The target was the mitochondrial palmitoyl-protein thioesterase ABHD10.

Target sequence: MPDLECPFEFPTPEGRSLRGLLIPPPTSNAPLLVFLSGFRSVHSGYKASAIAAWAAQNGCGCLRFDHLGHGISDGPFEAFRIGRGIEEAAAAIASVLQPGQALVLVGSSMGGWMGLEIARRRLLPVAGLLLIAPATEFIARRLGGALRARNRLSQDAGPCRHARPL

Starting nanobody, numbered sequentially along the chain: EVQLVESGGGLVQAGGSLRLSCAASGSISSIIISRWYRQAPGKQRELVASILSNGITDYVDSVKGRFTISRDNAENTLYLQMNSLKPEDTAVYYCWDLIYNGRYDSYWGQGTQVTVSS

Here is the predicted structure of the unmutated complex.
């Protein structure tokens, strides 16, 4: 499979950037998967990479990024606060999500809790949520009716220049 | 529901100026980030300028010193002042807002044509 990932950067309203990798959804009808990392974890970890690879093979988009103070993102680690991190993540996701596009959050540990809060607070139109807890019980959750395919809008793909075969 | 409407495009001779406006209407709680994009015929859409809610601006290199992005928060209107226009600035210009309104969503305007003649 060709590597369809391109650099992702999202400046928070305070001017500090979140950074990671984006596989643009090939069409506006393709789902966007988002991997939310756990505490002290980075976007290049095994789980995040496996989700990105799966998305590429299955005609989905995939966004993965480091929280502020983690990995290649800006800011001191001590300024990371999970409540702000939830809002920062929601804003970053909304910056690449197309209207009507199905959004699936995949969260590990803290990232799973962040995904649950995004869905509970309705910060984004979450179509599905997958929780990964490798050292504890594994829970996959689905929002009722939210996983239905959406075909209302045809929008431009993201800014990345590579097309990929399915 | 939010709508963005651009205006101020048109035909201008090289070296001239235009001021684009983007009025945001509807129920708006917070505008988080505003941007101008442009798309020339046969090319991909490209970022031109951005302004954050705290006033920090950024520009693509090809427009630095010529273009100025600004926002009137009282009128929920985004501006792009374009000076020293060049034929390569010819494109459809789109505004884009990231808005919090109980949820995070991004919105596009319909676009306004800018044509710079030599």
């Amino acid at each position: 499979m060709p590597d369809l990932e391109c650099p992702f950067e999202f400046p928070t309203p305070e001017g500090r950037s979140l950074r990671g990798l984006l596989i643009p959804p090939p069409t506006s009808n393709a789902p966007l998967l988002v991997f939310l990392s756990g505490f002290r974890s980075v976007h290049s970890g095994y789980k995040a990479s496996a989700i990105a690879a799966w998305a590429a093979q299955n005609g989905c988009g995939c966004l993965r990024f480091d929280h502020l103070g983690h990995g290649i993102s800006d800011g001191p680690f001590e300024a990371f606060r999970i409540g702000r991190g939830i809002e920062e993540a929601a804003a970053a996701i909304a910056s690449v999500l197309q209207p009507g596009q199905a959004l699936v959050l995949v969260g590990s540990s803290m990232g799973g809790w962040m995904g649950l809060e995004i869905a509970r607070r309705r910060l984004l139109p979450v179509a599905g949520l997958l929780l990964i807890a490798p050292a504890t019980e594994f829970i996959a959750r689905r929002l009722g009716g939210a996983l239905r395919a959406r075909n209302r809008l045809s929008q431009d793909a993201g800014p990345c220049r590579h097309a990929r075969p399915l | 529901e939010v709508q963005l409407v651009e205006s101020g495009g048109g035909l201008v001779q090289a070296g001239g100026s235009l001021r684009l406006s983007c009025a945001a209407s509807g129920s708006i709680s917070s505008i988080i980030i505003s941007r101008w994009y442009r798309q020339a015929p046969g090319k991909q859409r490209e970022l031109v300028a951005s302004i954050l809610s705290n006033g920090i601006t950024d520009y693509v290199d090809s427009v630095k010193g010529r273009f100025t992005i600004s926002r009137d928060n009282a009128e929920n209107t985004l501006y792009l002042q374009m000076n020293s226009l060049k034929p390569e600035d010819t494109a459809v210009y789109y505004c884009w807002d990231l808005i919090y309104n109980g949820r995070y969503d991004s919105y596009w305007g319909q676009g306004t044509q800018v044509t710079v003649s030599s």

All structures and effects here were computed rather than measured, with each outcome resting on a structure prediction model's score for the interface.

Variant 1 changed the binder's Ser53 to Asn, Asn54 to Thr and Tyr104 to His, and ranked about level with the starting design. The nanobody sat differently, however. In CDR2, residue 53 went from grazing target Pro13 to grazing Arg122 and Leu123, and residue 54 traded a hydrogen bond to the Pro13 backbone for packing against target Glu87. In CDR3, Tyr104 had covered target Ala90, Ala91 and Leu123, with a backbone-to-backbone hydrogen bond to Leu123, whereas His104 lay against target Pro125. The mutations were not kept.

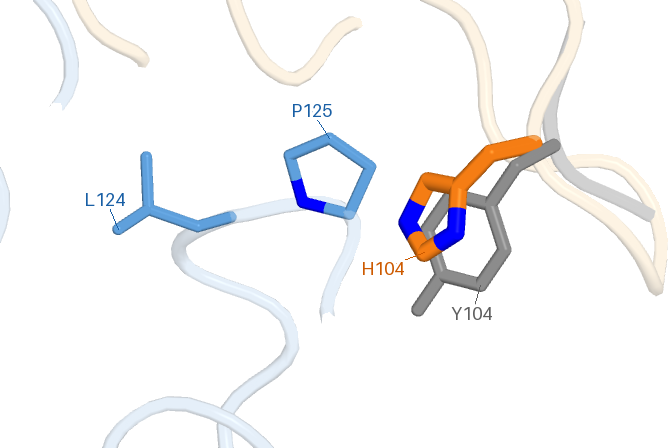
Tyr104 to His near target Leu124 and Pro125, with the old binder laid onto the new pose (old side chain gray, new one orange, target residues blue). Throughout, dashed lines are the polar contacts of just the one model drawn; the discussion ignores those that don't recur across predictions.

Variant 2 made Leu52 to Thr, Asn54 to Trp and Tyr100 to Leu in the starting design, for a large predicted gain. Where Asn54 had hydrogen-bonded to the backbone of target Pro13, Trp54 lay along Pro11, Thr12 and Pro13 and bonded to the Thr12 backbone. Thr52 kept little of leucine's contact with target Pro11, and residue 100 lost its faint touch on target Leu123.

The pose shifted too. Binder Arg35 gained a hydrogen bond to the backbone of target Ser95, and binder Ile56 and Tyr104 reached target Pro11 and Ala94, respectively. Binder Ile32, Ile33 and Leu98 let go of target Pro13, Pro11 and Phe10, in that order. Aromatic rings stack well on proline, so Trp54 may have helped, although its effect was not isolated. This became the best design so far, with all three mutations carried forward.

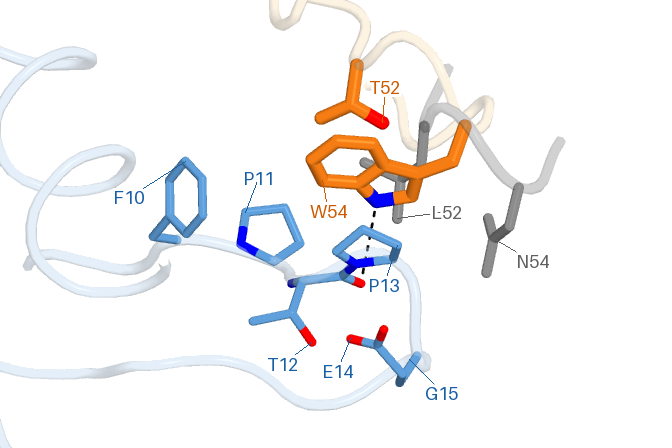
Asn54 to Trp and Leu52 to Thr beside the target stretch from Phe10 to Gly15.

Variant 3, Thr52 to Asn with Leu98 to Phe, ranked far worse than variant 2. Thr52 had only brushed target Pro11, while Leu98 had rested on Ala94 in a target helix. A rigid phenyl ring may have been too bulky there, but the variant could not be placed with confidence, so its contacts were unknown.

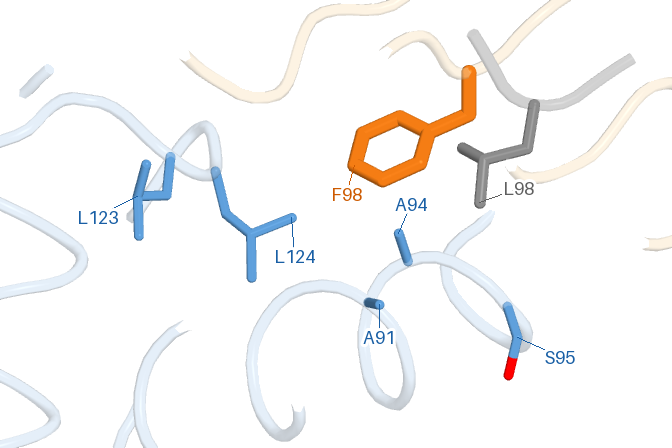
Leu98 to Phe among target Ala91, Ala94, Ser95, Leu123 and Leu124.

In variant 4, Arg35 to Lys and Leu98 to Met were predicted to weaken binding greatly, and no reliable pose emerged. Both mutations were chemically conservative. Still, lysine is shorter than arginine and might have missed the backbone of target Ser95, while flexible methionine might have settled less well than leucine on target Ala94.

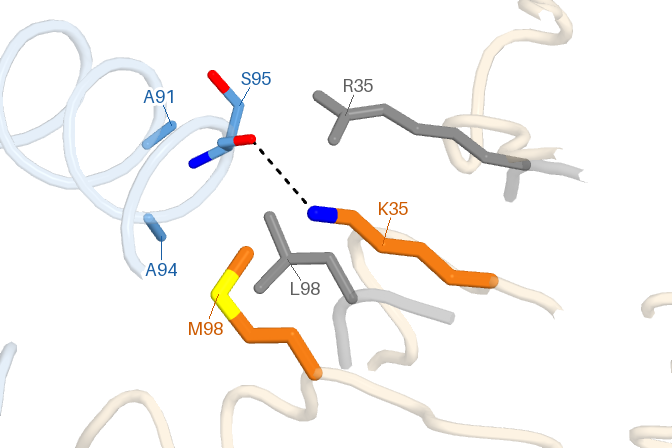
Leu98 to Met and Arg35 to Lys with target Ala91, Ala94 and Ser95.

Variant 5 introduced Gly102 to Phe and Arg103 to Phe, and was far inferior to variant 2 by the score. Gly102 had skimmed target Arg122 and Leu123, and Arg103 had leaned on Leu123. Adjacent rings could have crowded this site, or losing glycine could have reshaped CDR3. The modelled complex was too uncertain to tell.

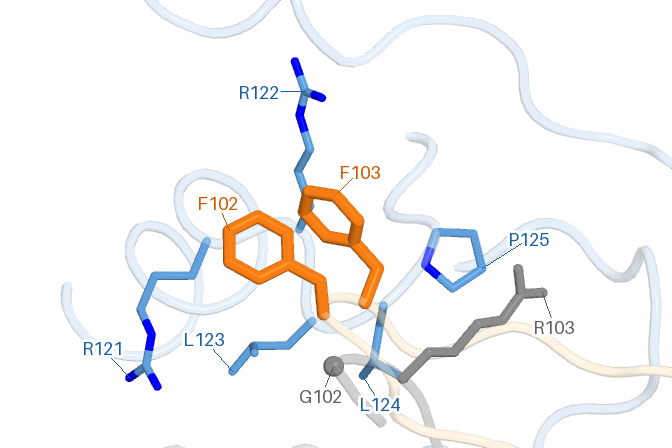
Arg103 to Phe and Gly102 to Phe beside target Arg121 through Pro125.

Arg35 to Gln and Ser106 to Glu, in variant 6, brought a large predicted loss. Glutamine lacks the charge and reach of the arginine that had bonded to the backbone of target Ser95. Glutamate added bulk and charge where serine had lightly touched target Leu97, Gln98 and Pro99. Without a dependable pose, either explanation remained possible.

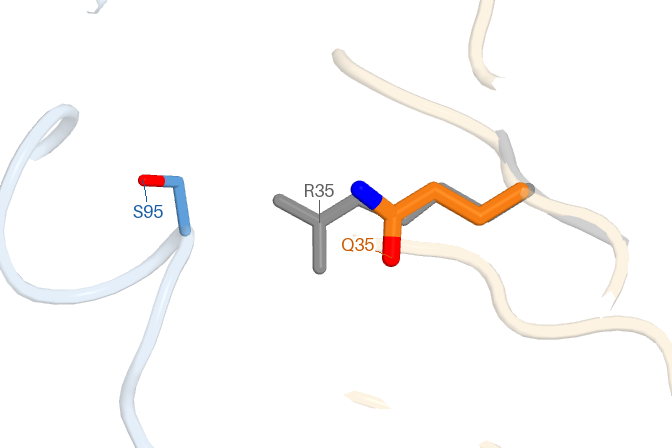
Arg35 to Gln near target Ser95, with the variant laid onto the earlier design's pose.

Variant 7 paired Trp54 to Tyr with Tyr104 to Ser and ranked far below variant 2. Tyr104 had nestled against target Ala90, Ala91, Ala94 and Leu124, a nonpolar patch that a small, polar serine would probably cover poorly. Residue 54 also offered a smaller ring to target Pro11 through Pro13. The prediction settled on no clear arrangement.

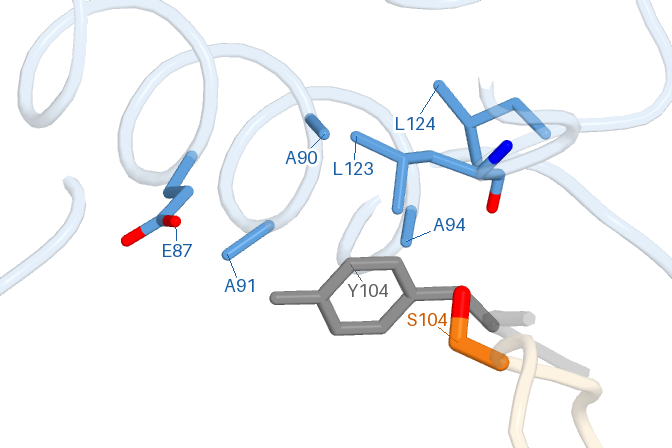
Tyr104 to Ser near target Ala90, Ala91, Ala94 and Leu124, with the variant laid onto the earlier design's pose.

Variant 8 carried Thr52 to Val and Tyr104 to Ile, and predicted binding was much weaker. Valine removed a hydroxyl near target Pro11. Isoleucine kept residue 104 hydrophobic, but its short, branched shape may not have spanned the target's alanines as the ring had. There was no trustworthy pose in which to check this.

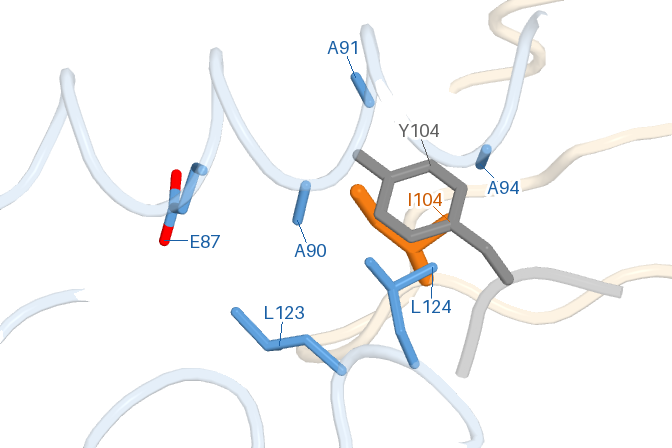
Tyr104 to Ile with target Glu87, Ala90, Ala91, Ala94, Leu123 and Leu124.

Variant 9 combined Ile56 to Phe, Tyr104 to Val and Ser106 to Val, and was much inferior by the score. Its placement was unresolved. Valine probably left part of the target's alanine patch uncovered at binder position 104. The larger side chain at 56, where isoleucine had met target Pro11, or the change beside target Leu97 at 106 could also have contributed.

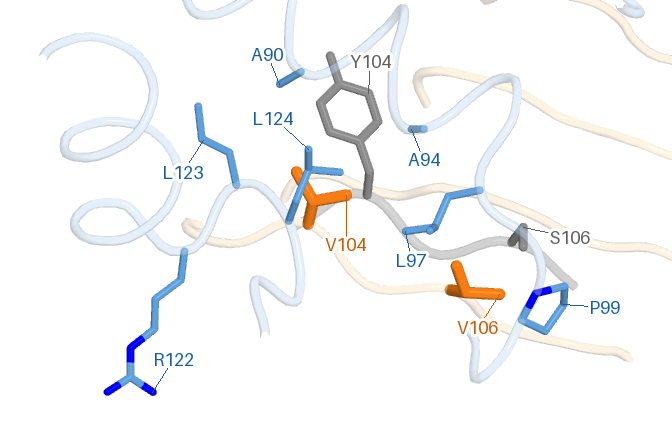
Tyr104 to Val and Ser106 to Val near target Ala90, Ala94, Leu97, Pro99 and Leu123.

With Leu98 to Phe and Tyr104 to Phe, variant 10 ranked far worse than variant 2 and gave no convincing pose. Both original side chains had touched target Ala94. Residue 104 lost only its hydroxyl, but this did not show that the hydroxyl mattered, since Phe98 had also been part of the loss in variant 3.

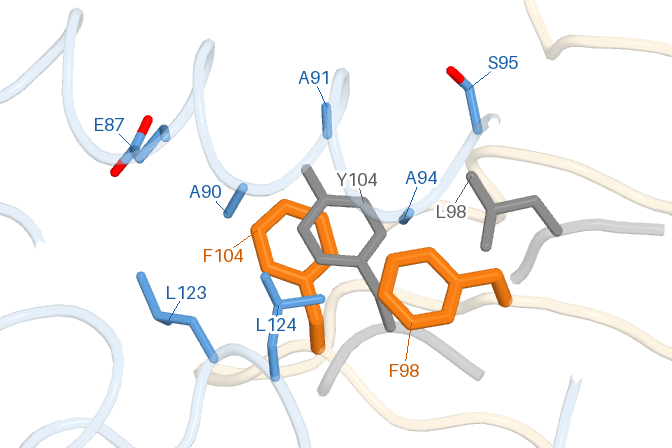
Tyr104 to Phe and Leu98 to Phe beside target Ala90, Ala91, Ala94, Ser95 and Leu123.

Variant 11 changed Arg35 to Asp, Arg103 to Ala and Tyr104 to Gly, at a large predicted loss. The mutations shortened or removed side chains that had met target Ser95, Leu123 and the alanine patch, respectively. Too little contact surface may have remained, though the nanobody's position could not be established. Variant 2 was still the best design so far.

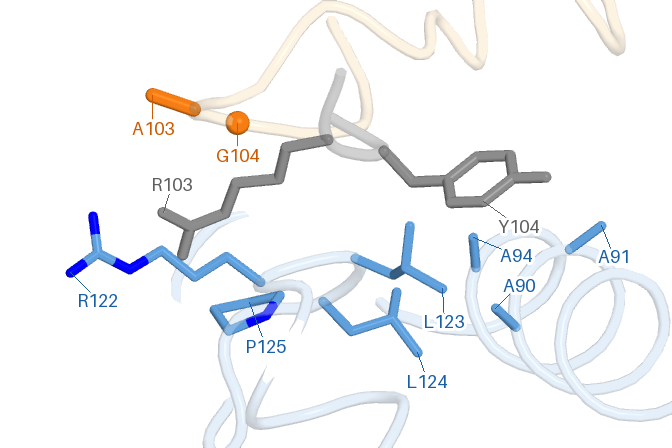
Tyr104 to Gly and Arg103 to Ala near target Ala90, Ala94, Leu123 and Pro125, with the variant laid onto the earlier design's pose.

Variant 12 made Ile33 to Glu and Trp54 to Leu, and was predicted to strengthen binding greatly over variant 2. In a shifted pose, residue 33 of CDR1 moved from target Phe10 to Pro11. Leu54 lay against target Pro13 and Glu14, without tryptophan's hydrogen bond to Thr12. Binder Thr52, previously marginal, now pressed against target Pro11 and Pro13 and hydrogen-bonded to the Pro13 backbone.

Binder Ile56 left target Pro11 for Glu14 and Gly15, while binder Arg35 lost its bond to target Ser95 and binder Tyr104 its contact with target Ala94. The smaller residue at 54 may have let CDR2 fit the target loop more closely, but its share could not be separated from that of Glu33. Both mutations were kept, making this the best design so far.

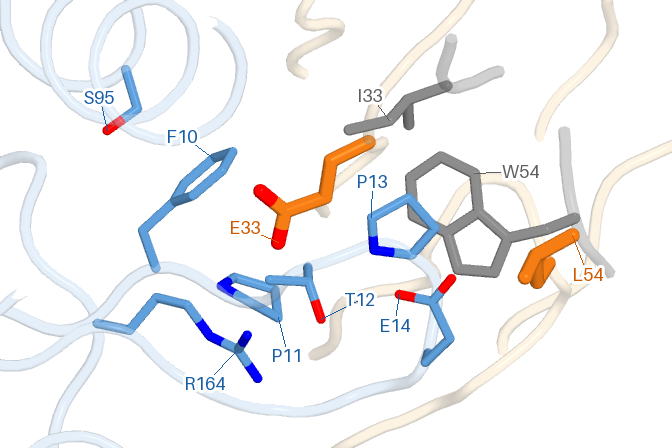
Trp54 to Leu and Ile33 to Glu with target Phe10 through Glu14, Ser95 and Arg164.

Leu54 to Pro, Leu98 to His and Arg103 to Tyr left variant 13 far inferior to variant 12 by the score. Proline could have distorted CDR2 beside target Pro13 and Glu14. Histidine brought polarity where Leu98 had contacted target Phe10, Ala91 and Ala94, and tyrosine replaced a flexible chain lying on target Leu123 and Pro125. The pose was too doubtful to single out a cause.

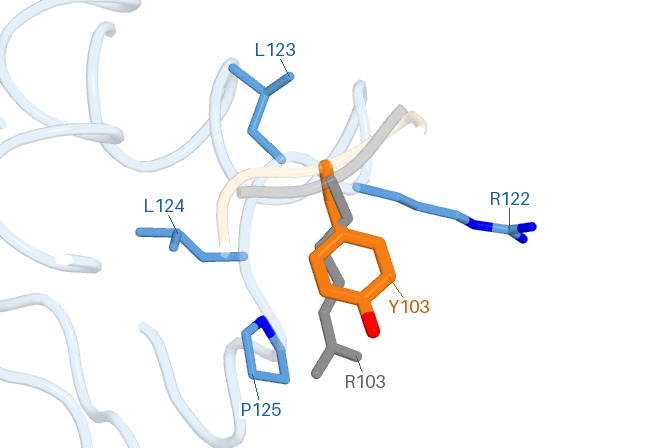
Arg103 to Tyr near target Arg122 through Pro125, with the variant laid onto the earlier design's pose.

Variant 14, Thr52 to Asn with Ser53 to Tyr, showed a large predicted loss against variant 12. Asparagine can donate hydrogen bonds, but lacks the methyl group that may have helped threonine fit against target Pro11 and Pro13. Tyrosine added considerable bulk where Ser53 had just grazed Pro13. No firm new contacts could be assigned.

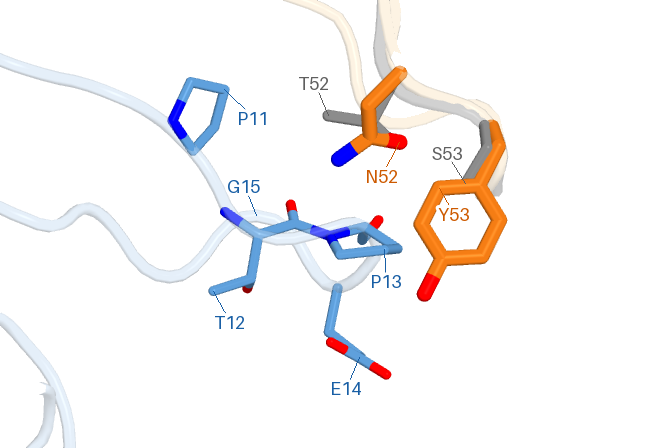
Thr52 to Asn and Ser53 to Tyr beside target Pro11 through Gly15, with the variant laid onto the earlier design's pose.

Variant 15 changed Thr52 to Trp and Ile56 to Arg, and ranked much worse than variant 12. Tryptophan was probably too large for threonine's place against the target's prolines. Arginine might have paired with target Glu14, which Ile56 had touched along with Gly15, but no credible pose supported such a salt bridge.

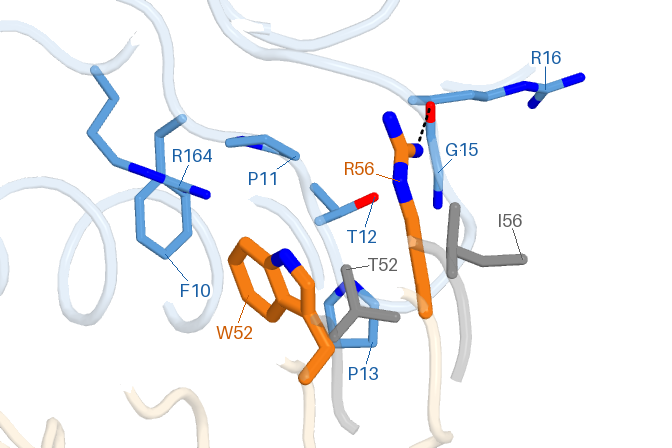
Thr52 to Trp and Ile56 to Arg near target Pro11, Pro13, Gly15, Arg16 and Arg164.

Variant 12 was the best design overall, ranking far above the start with a confidently predicted interface. Its net mutations were Ile33 to Glu, Leu52 to Thr, Asn54 to Leu and Tyr100 to Leu.

Final sequence: EVQLVESGGGLVQAGGSLRLSCAASGSISSIIESRWYRQAPGKQRELVASITSLGITDYVDSVKGRFTISRDNAENTLYLQMNSLKPEDTAVYYCWDLILNGRYDSYWGQGTQVTVSS

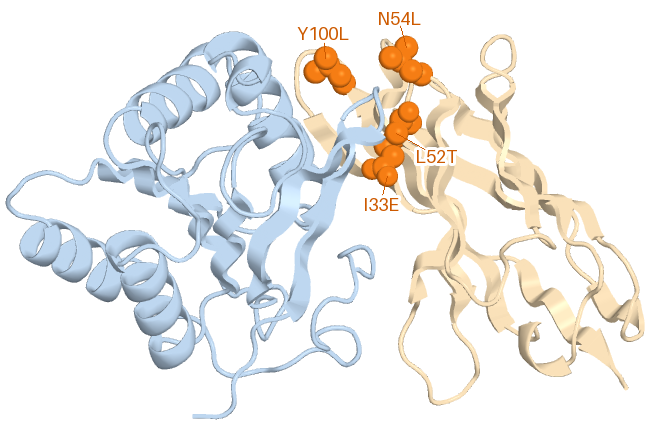
The whole final complex, with the target pale blue, the binder pale orange and side chains that differ from the start as orange spheres.

The predictions favored a binder that held both the target's Pro11 to Gly15 stretch and its alanine-rich helix. Along the stretch, they favored a small hydrogen-bonding threonine at binder position 52, aliphatic side chains at 54 and 56, and Glu33 against target Pro11. At the helix, they favored binder Leu98 on target Ala91, Ala94 and nearby Phe10, and binder Tyr104 on target Ala90, Ala91 and Leu123, with its backbone bonded to that of Leu123. Around these, binder Arg103 lay on target Leu123 and Pro125, binder Trp96 met target Ser95, and framework Tyr37 hydrogen-bonded to the backbone of target His162.

The predictions disfavored variants that replaced binder Thr52, Ile56, Leu98, Arg103 or Arg35, the last tested only while it bonded to target Ser95. Replacing Tyr104 also accompanied large losses, apart from histidine in a different pose of the starting design. Because every variant carried several mutations, these preferences applied to combinations. Overall they pointed to close nonpolar packing and hydrogen bonds to the target's backbone, and away from added bulk at binder positions 52 and 98.